Design review of a minibinder against a Fusarium dehydrogenase/reductase

The target was a dehydrogenase/reductase from Fusarium.

Target sequence, possibly a single domain: MNKVISGSNALVVGGTSGIGYAIASRLATSPNYQFSAITIVGRTKPQVMPAEKVSFRSVDATSMHALKEFAQEFRSNSQNNPLDLLVMTQGIMSFAGRAETPEGIDRKMALHYYGRQLLIRELSSILSQDAKVLLVLDGLNASPEKLNWDDLDLKETFSLAHAANHCITMNDAMIQYHALQDQGTKHFFAHGYPGVVNTATPKNSAWYFRAVSKVASRLVGLQPEQCAERQLDGLYKAADELQSKDISWACLDNHGKVIGGKKEWSEEERRKIADHTWGVVDRT

Starting binder sequence: LPKGGKETPLEKIIRPILEIMLPPTEEGIAILEPMLAEVNKVLGPIANDPSLAKEKREWEDVQWFILMGLQALREIKEAIEAKLAQ

The two are predicted to dock like this:
């Protein structure tokens, strides 16, 4: 990192555990970052806050209604304006089939896709002129050719594989949608692939094996703090490199590097995905 | 391993652990690759048969899990190899 990144407000959704917590910690404690306020969002306040300056908001990120209420409250507070950094890491690992919330949205898709897109839209009015938006999910593994255009919400054709690909692929398309909507600003939108991250050790392992495993994973770079460093620092490096070329979006690999050769979505494709997305999130 | 080119006392303890971790990682890849090939043999014939759409989705989930596992093992292998090469 060659320069200090300064800003007013950073918001980390999914910031109460895992990679999101590590990103909030890096924002609060690294000399490379100087944000006046850092807010983490999750269902439950962490036992230990990342730092004293970090504040917490409880939100059910599976609920579009709850996210709309949160976003309205957040943007109406003048202390949260402007928002210089929005990071979204919320998600779950679930092997259940389609499991709809009361709003009729599959829980995994609500966290990995719909809620994230809703928040970008609802917070857009308070984004600073050079705001950055980072979606940590999977900027590497989209398969656009496998997208089911006739069932984008997977009401009829749900599988774990389809849901994963639809969330990944539609997030790829939507970072381009937002980048082109925000022409005339220095907004930058990224979709990151965090790679393998050691967030838990099997409970039936011997304690000394778990201790050694944690040390070994740190030495090879698989801890959440190391992932946070690569994704967060990579976001700003990518923005500096690409914005000089009039490019306002990127996908980042597990080293925080820009992935080349990503599909450039047509205006028609981006609009169709966006219209679908807004139709789903607004019917609540 | 840490920079400087000279092994620290901690590196001397951890290096044998990394060397022990690499062969099982490689063996996992060697097991999963043929399994993926077998799953692909199942998926090919049923890919375009609407009467088998549910079966296709179930096998696509199996394929997806194997692909996720392979990607994870390859990333772990890469991380171990990079550290050992220092």
């Amino acid at each position: 990192m060659n320069k200090v990144i300064s800003g007013s407000n950073a918001l980390v959704v999914g910031g109460t555990s895992g990679i999101g917590y590590a990103i909030a910690s890096r924002l609060a404690t690294s000399p490379n970052y100087q944000f006046s306020a850092i807010t983490i969002v999750g269902r439950t306040k962490p036992q230990v806050m990342p730092a004293e300056k970090v504040s917490f908001r409880s939100v059910d990120a599976t609920s579009m209604h709850a996210l709309k209420e949160f976003a309205q409250e957040f943007r109406s507070n003048s202390q949260n304006n402007p928002l210089d950094l929005l990071v979204m890491t919320q998600g779950i690992m679930s092997f259940a089939g389609r499991a709809e919330t009361p709003e009729g949205i599959d829980r995994k898709m609500a966290l990995h896709y719909y809620g994230r897109q809703l928040l970008i839209r609802e917070l857009s009015s308070i984004l600073s002129q050079d705001a950055k938006v980072l979606l940590v999910l999977d900027g590497l593994n989209a398969s656009p050719e496998k997208l089911n255009w006739d069932d984008l919400d997977l009401k009829e054709t749900f599988s774990l594989a389809h849901a994963a690909n639809h969330c990944i692929t539609m997030n790829d398309a939507m970072i381009q949608y937002h980048a082109l909507q925000d022409q005339g600003t220095k907004h930058f939108f990224a979709h990151g692939y965090p790679g393998v991250v050691n967030t838990a050790t099997p409970k039936n392992s011997a304690w000394y094996f778990r201790a050694v495993s944690k040390v070994a994973s740190r030495l090879v770079g698989l801890q959440p703090e190391q992932c946070a460093e690569r994704q967060l620092d990579g976001l700003y490096k990518a923005a500096d490199e690409l914005q000089s070329k009039d490019i306002s979006w990127a996908c980042l690999d597990n080293h925080g590097k820009v992935i080349g050769g990503k599909k450039e979505w047509s205006e028609e494709e981006r609009r169709k995905i966006a219209d679908h997305t807004w139709g789903v999130v607004d019917r609540t | 391993l840490p920079k400087g080119g000279k092994e620290t006392p901690l590196e001397k303890i951890i290096r044998p652990i990394l060397e022990i971790m690499l062969p099982p990682t490689e063996e996992g890849i060697a097991i999963l690759e043929p399994m993926l090939a077998e799953v692909n043999k199942v998926l090919g014939p049923i890919a375009n048969d609407p009467s088998l759409a549910k079966e296709k989705r179930e096998w696509e989930d199996v394929q997806w899990f194997i692909l996720m596992g392979l990607q994870a093992l390859r990333e772990i292998k890469e991380a171990i190899e990079a550290k050992l090469a220092q």

All structures and binding effects described here came from computation rather than measurement.

The first mutant combined P16K in the binder's helix 1 with F65L in helix 2. P16 had no lasting target contact, while F65 rested against target F95 and L160. The pair likely made a tighter binder than the starting design, by prediction, and the mutant became the parent sequence. L65 kept F95 but lost L160. A smaller hydrophobic side chain may have fitted better, but neither replacement was tested alone.

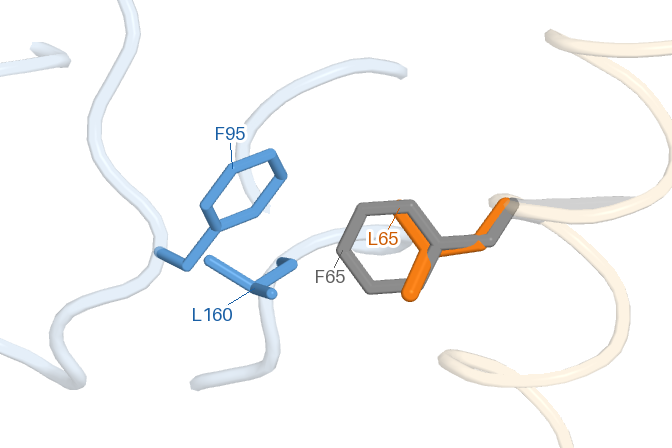
F65L beside target F95 and L160, with the old side chain gray, the new one orange and target residues blue. Each close-up shows one of several predicted models, with close polar atoms joined by dashes; the discussion ignores those that don't recur across predictions.

The second mutant carried P23K and T25V in helix 1 and E58K in helix 2, all at positions without steady target contact. Relative to the parent sequence, they seemed to favor complex formation in the model, and all were kept. The new side chains did not engage the target either, so the contacts left the gain unexplained.

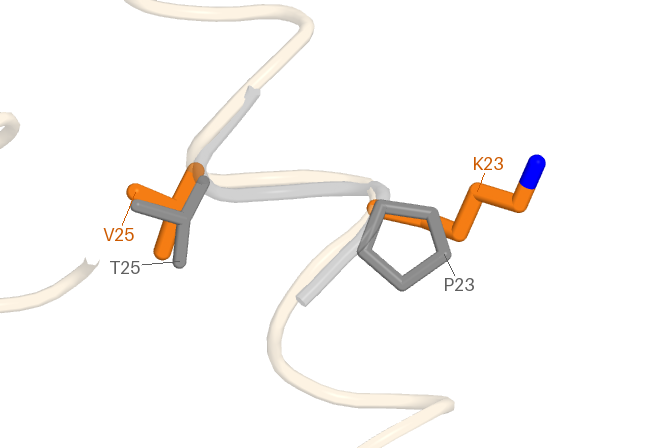
P23K and T25V, with no target residue near enough to draw.

Next came L18R in helix 1 and E75G in helix 2. L18 only grazed target V220, but E75 lay against target Y193 and V196, hydrogen bonding to the tyrosine and the valine's backbone. The computed call was far worse, and the parent sequence stood. The mutant could not be placed reliably on the target. Glycine removed the bonding side chain and may have weakened the helix, although the arginine could also have contributed.

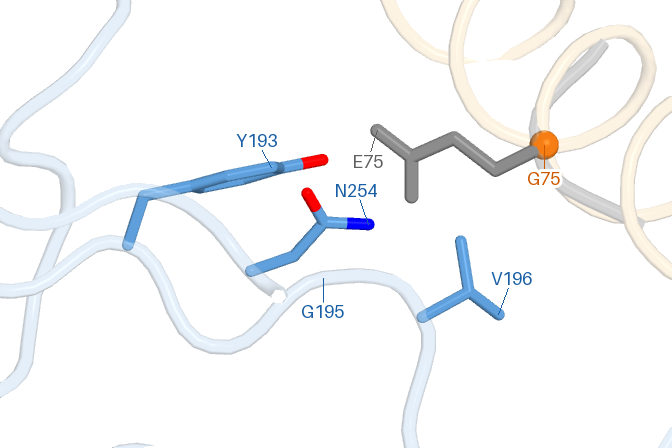
E75G with target Y193, G195, V196 and N254.

R57Q, E60V, E75K and E78D were made together in helix 2. On the target, R57 touched T157, S159 and H162, E60 hydrogen bonded to H162, E75 held Y193 and V196, and E78 brushed N254 and H255. Checked in silico, the set looked like a large downgrade and was dropped. No dependable binding arrangement emerged, plausibly because separate polar patches were disturbed at once.

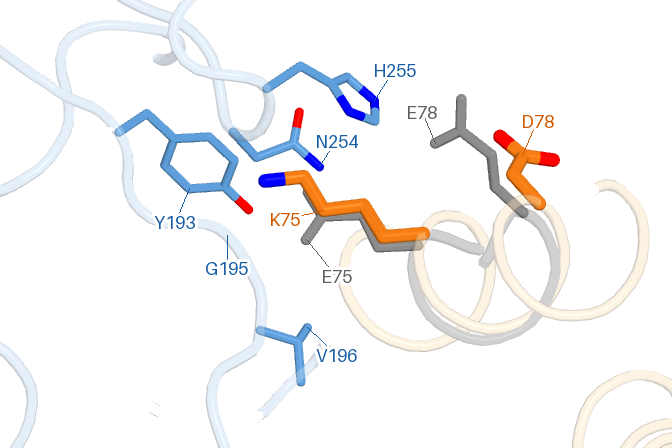
E75K and E78D, laid onto the earlier design's pose, with target Y193, G195, V196, N254 and H255.

G44K in helix 1 and L67E in helix 2 replaced residues with no persistent target contact. They were predicted to make the binder neither tighter nor looser than the parent sequence, which was retained. Neither new charge found a partner on the target, which probably explained the tolerance.

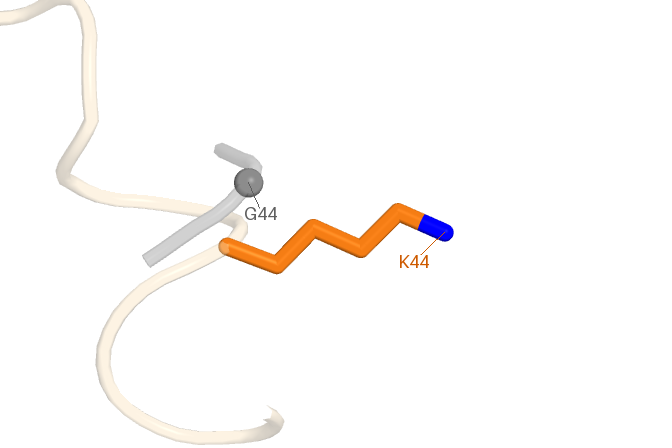
G44K, with no target residue within drawing distance.

The sixth mutant combined E60Q, A72V, E75K and E78G in helix 2. E60 bonded to target H162 and E75 to target Y193 and V196, while A72 skimmed target V196 and E78 skimmed target N254 and H255. Relative to the parent sequence, the set seemed to strongly disfavor modelled complex formation and was discarded. Its placement on the target was uncertain. Both mutants containing E75K had behaved this way, casting suspicion on the charge reversal without isolating it.

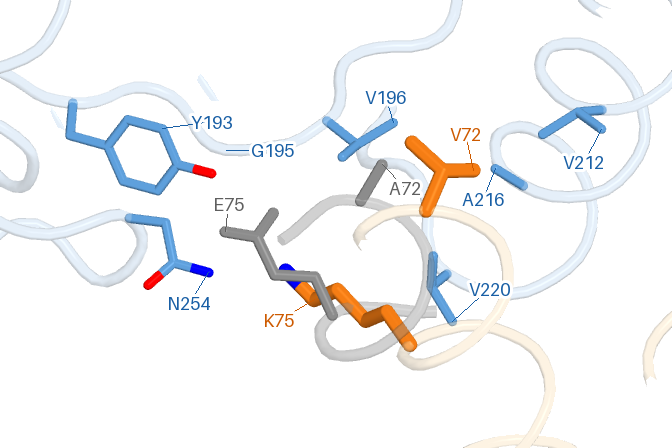
E75K and A72V with nearby target residues, including Y193, V196, A216 and V220.

E27I, A37E and E38R in helix 1 were then joined with L67Q in helix 2. None of the original residues touched the target consistently. The predicted call was better, and this mutant became the parent sequence. The new residues also made no steady contact, so any benefit may have been indirect, perhaps through helix stability or surface charge.

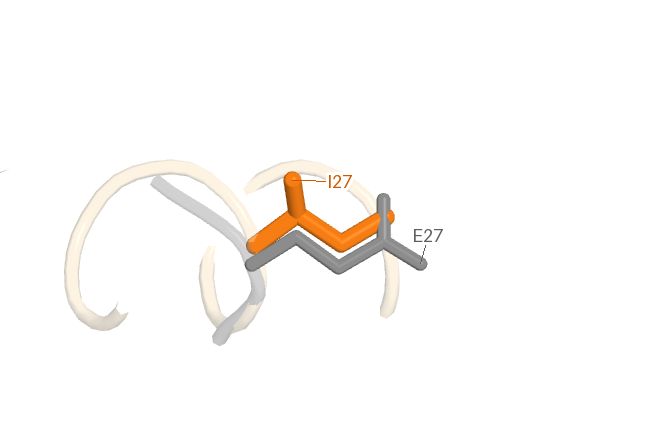
E27I, with no target residue close enough to show.

The eighth mutant made the conservative helix 2 replacements R57K and E75Q. R57 lay along target T157, S159 and H162, and E75 bonded to target Y193 and the V196 backbone. In silico, the pair looked like a downgrade and was not kept. K57 still touched target H162 and bonded to the backbone of target F158, but left T157 and S159. Q75 preserved the glutamate's contacts. The cost may have come from losing arginine's broad packing surface, glutamate's stronger hydrogen bond acceptance, or both.

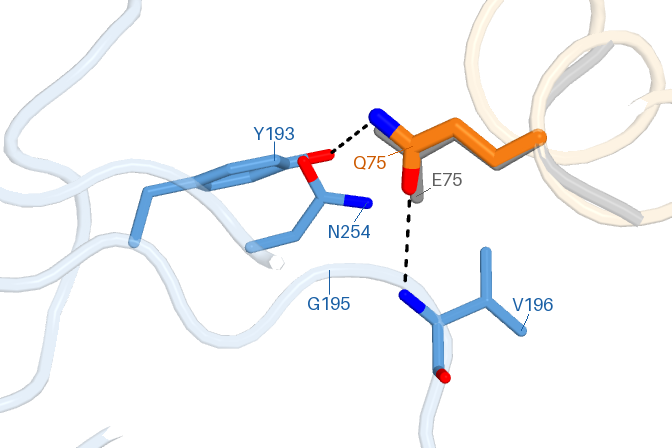
E75Q with target Y193, G195, V196 and N254.

R57T, Q71R, A72L and K83N followed, all in helix 2. R57 covered target T157, S159 and H162, and Q71 hydrogen bonded to target N141 and Y193. A72 and K83 lightly touched target V196 and L219, respectively. The set was predicted to make a much looser binder than the parent sequence and was rejected. T57 scarcely reached target S159 and H162. R71 traded the glutamine's hydrogen bonds for packing and a salt bridge to target D138, L72 leaned on target V196, and N83 bonded to the backbone of target L219. These additions apparently could not offset the losses at binder positions 57 and 71.

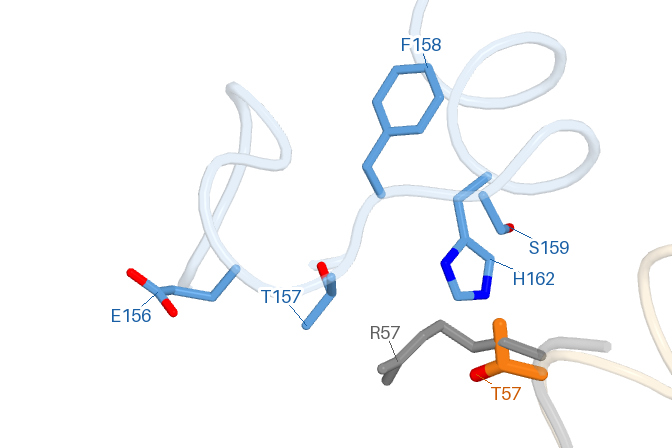
R57T with target E156, T157, F158, S159 and H162.

The tenth mutant carried W64Y, E75W and A79L in helix 2. W64 sat on target L160, A161 and A164, E75 on target Y193 and V196, and A79 on target V220. Relative to the parent sequence, the replacements seemed to disfavor computed complex formation and were set aside. Y64 lost target L160, while W75 lay against target G195, V196, N254 and H255 without the former hydrogen bonds. L79 added target L222. Binder I76 moved from target V196 to L222, binder A72 settled on V196, and binder E78 bonded to target H255. Extra packing appeared a poor substitute for the original polar contacts and the larger ring at position 64.

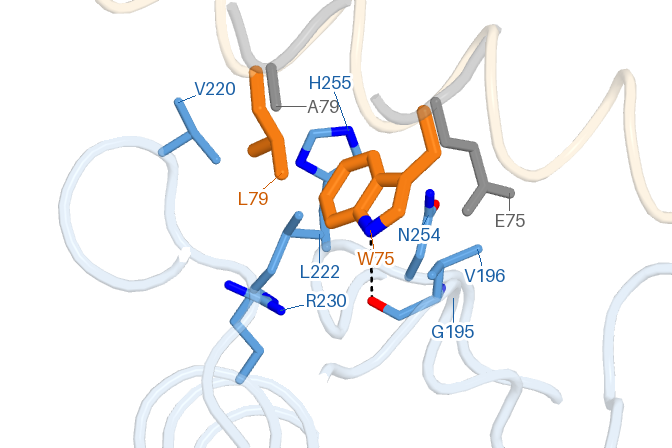
E75W and A79L with target residues including V196, V220, L222, N254 and H255.

M21K in helix 1 was combined with E60L, I76Y and E78Y in helix 2. M21 rested on target A216, E60 bonded to target H162, I76 contacted target V196, and E78 grazed target H255. The modelled call was far worse, leaving the parent sequence unchanged. K21 left A216, L60 lost the hydrogen bond, and Y78 remained marginal. Y76 spread across target V196, A216, V220 and G221, and binder L65 reached target Y208. However, binder E75 and A79 lost their packing on V196 and V220, suggesting that the bulky Y76 displaced its neighbors.

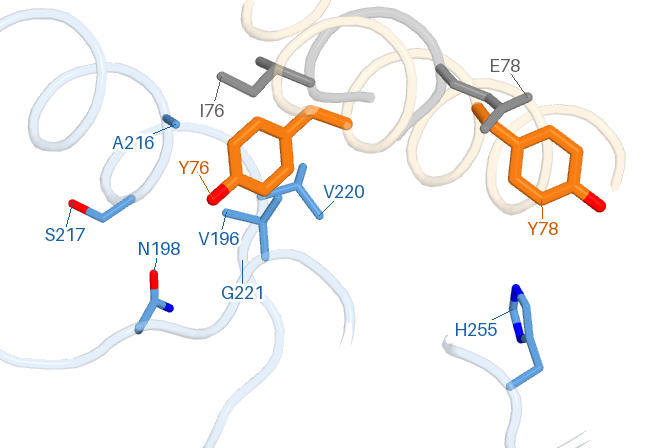
I76Y and E78Y with target residues including V196, A216, V220, G221 and H255.

M21E and I76K put charges where the binder's methionine met target A216 and its isoleucine met target V196. Checked computationally, this looked like a large downgrade and was not carried forward. The binder shifted on the target. E21 still touched A216, but K76 only brushed target V220. Binder A79 lost V220 as binder A72 moved onto V196. This nonpolar surface probably offered little compensation for stripping water from charged groups.

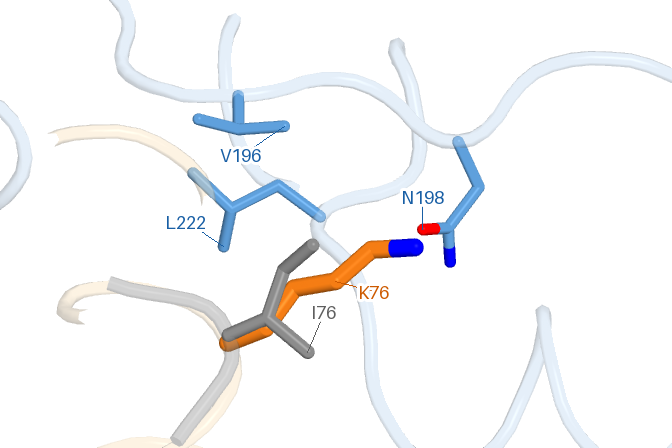
I76K with target V196, N198 and L222.

The thirteenth mutant paired T8S, at a loop position without steady target contact, with A72S in helix 2, where alanine just reached target V196. The binder was expected to be neither tighter nor looser, and the parent sequence stayed. S72 made the same glancing contact, suggesting that this position tolerated another small side chain.

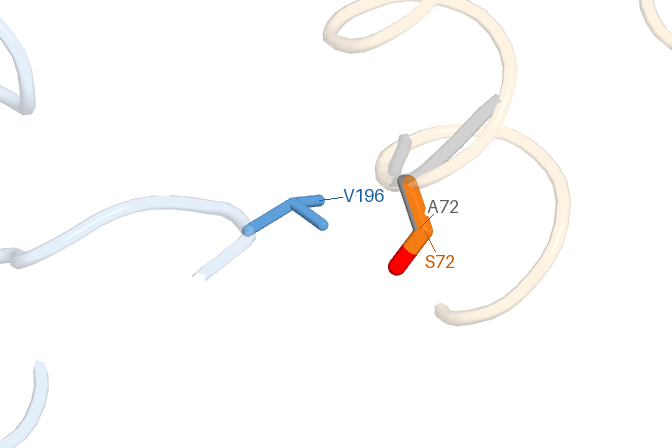
A72S beside target V196.

M21A in helix 1 came with D61V and A79V in helix 2. M21 touched target A216 and A79 touched target V220. D61 nestled against target S159 and L160, hydrogen bonding to S159 and the backbone of L160 and A161. Relative to the parent sequence, the set seemed to strongly disfavor predicted complex formation and was dropped. No trustworthy bound structure resulted. Aspartate suits the exposed backbone amides at the start of a helix, and valine's side chain cannot bond to them, so D61V was a plausible but unisolated cause.

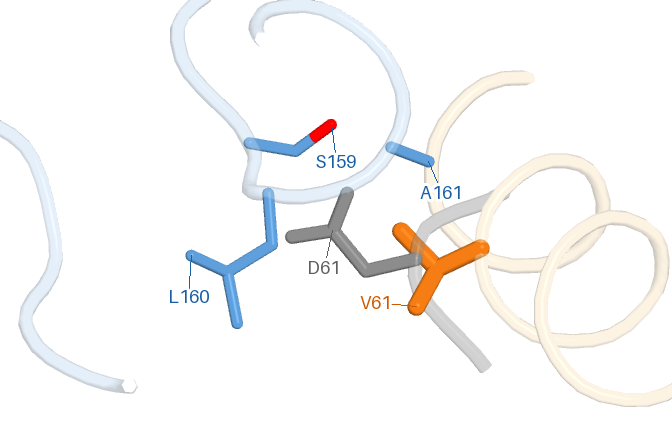
D61V with target S159, L160 and A161.

Another helix 2 mutant carried W64Y, Q71I and A79R. W64 covered target L160, A161 and A164, Q71 bonded to target N141 and Y193, and A79 met target V220. The computed call was far worse, and the parent sequence was retained. Y64 again lost L160, and I71 hardly reached the glutamine's partners. R79 bonded to the backbone of target V196 and V220 and lay against V220 and L222. Binder M21 gained V220, while binder A72 took over V196 from binder I76. The losses at positions 64 and 71 probably outweighed these additions.

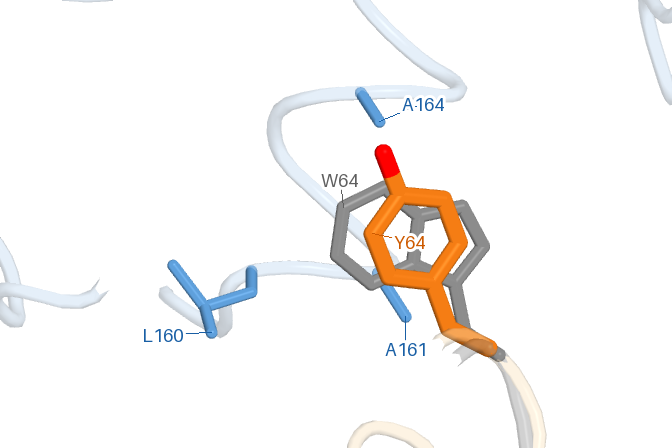
W64Y with target L160, A161 and A164.

The best design overall was the seventh mutant: LPKGGKETPLEKIIRKILEIMLKPVEIGIAILEPMLERVNKVLGPIANDPSLAKEKRKWEDVQWLIQMGLQALREIKEAIEAKLAQ

It carried P16K, P23K, T25V, E27I, A37E, E38R, E58K, F65L and L67Q. It was predicted to bind far better than the start, with a confidently modelled interface. Only F65L altered a contacting residue, so direct contacts explained little of the improvement.

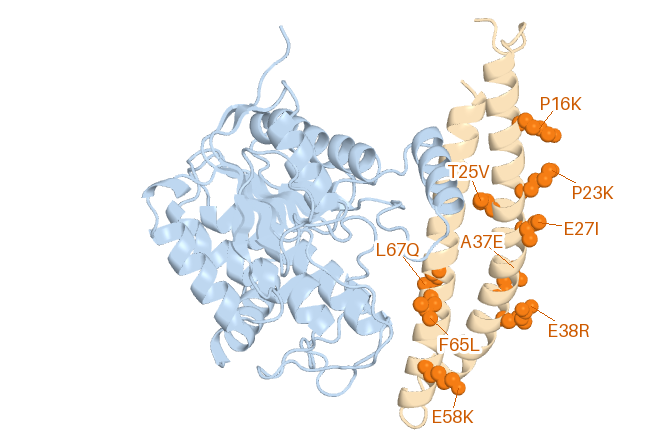
The whole final complex, with the target pale blue, the binder pale orange and side chains that differ from the start as orange spheres.

The predictions favored a binder whose helix 2 engaged two patches on the target. At one, binder R57 lay along target T157, S159 and H162, acidic E60 bonded to H162, and D61 bonded to target S159 and the nearby backbone. Beside them, the large ring of binder W64 covered target L160, A161 and A164, and hydrophobic binder L65 met target F95. At the other, the amide of binder Q71 bonded to target N141 and Y193, and the carboxylate of binder E75 to Y193 and the backbone of target V196. Nonpolar binder residues of modest size, M21, I76 and A79, suited target A216, V196 and V220.

The predictions disfavored mutants that removed those hydrogen bonds, neutralized or reversed the charge at binder position 75, or put charge or bulk at positions 21, 76 and 79, even when new contacts formed. Because replacements always came in groups, these preferences remained inferences. Every predicted gain preserved the polar contacts and came from mutants changed mostly or wholly outside the interface.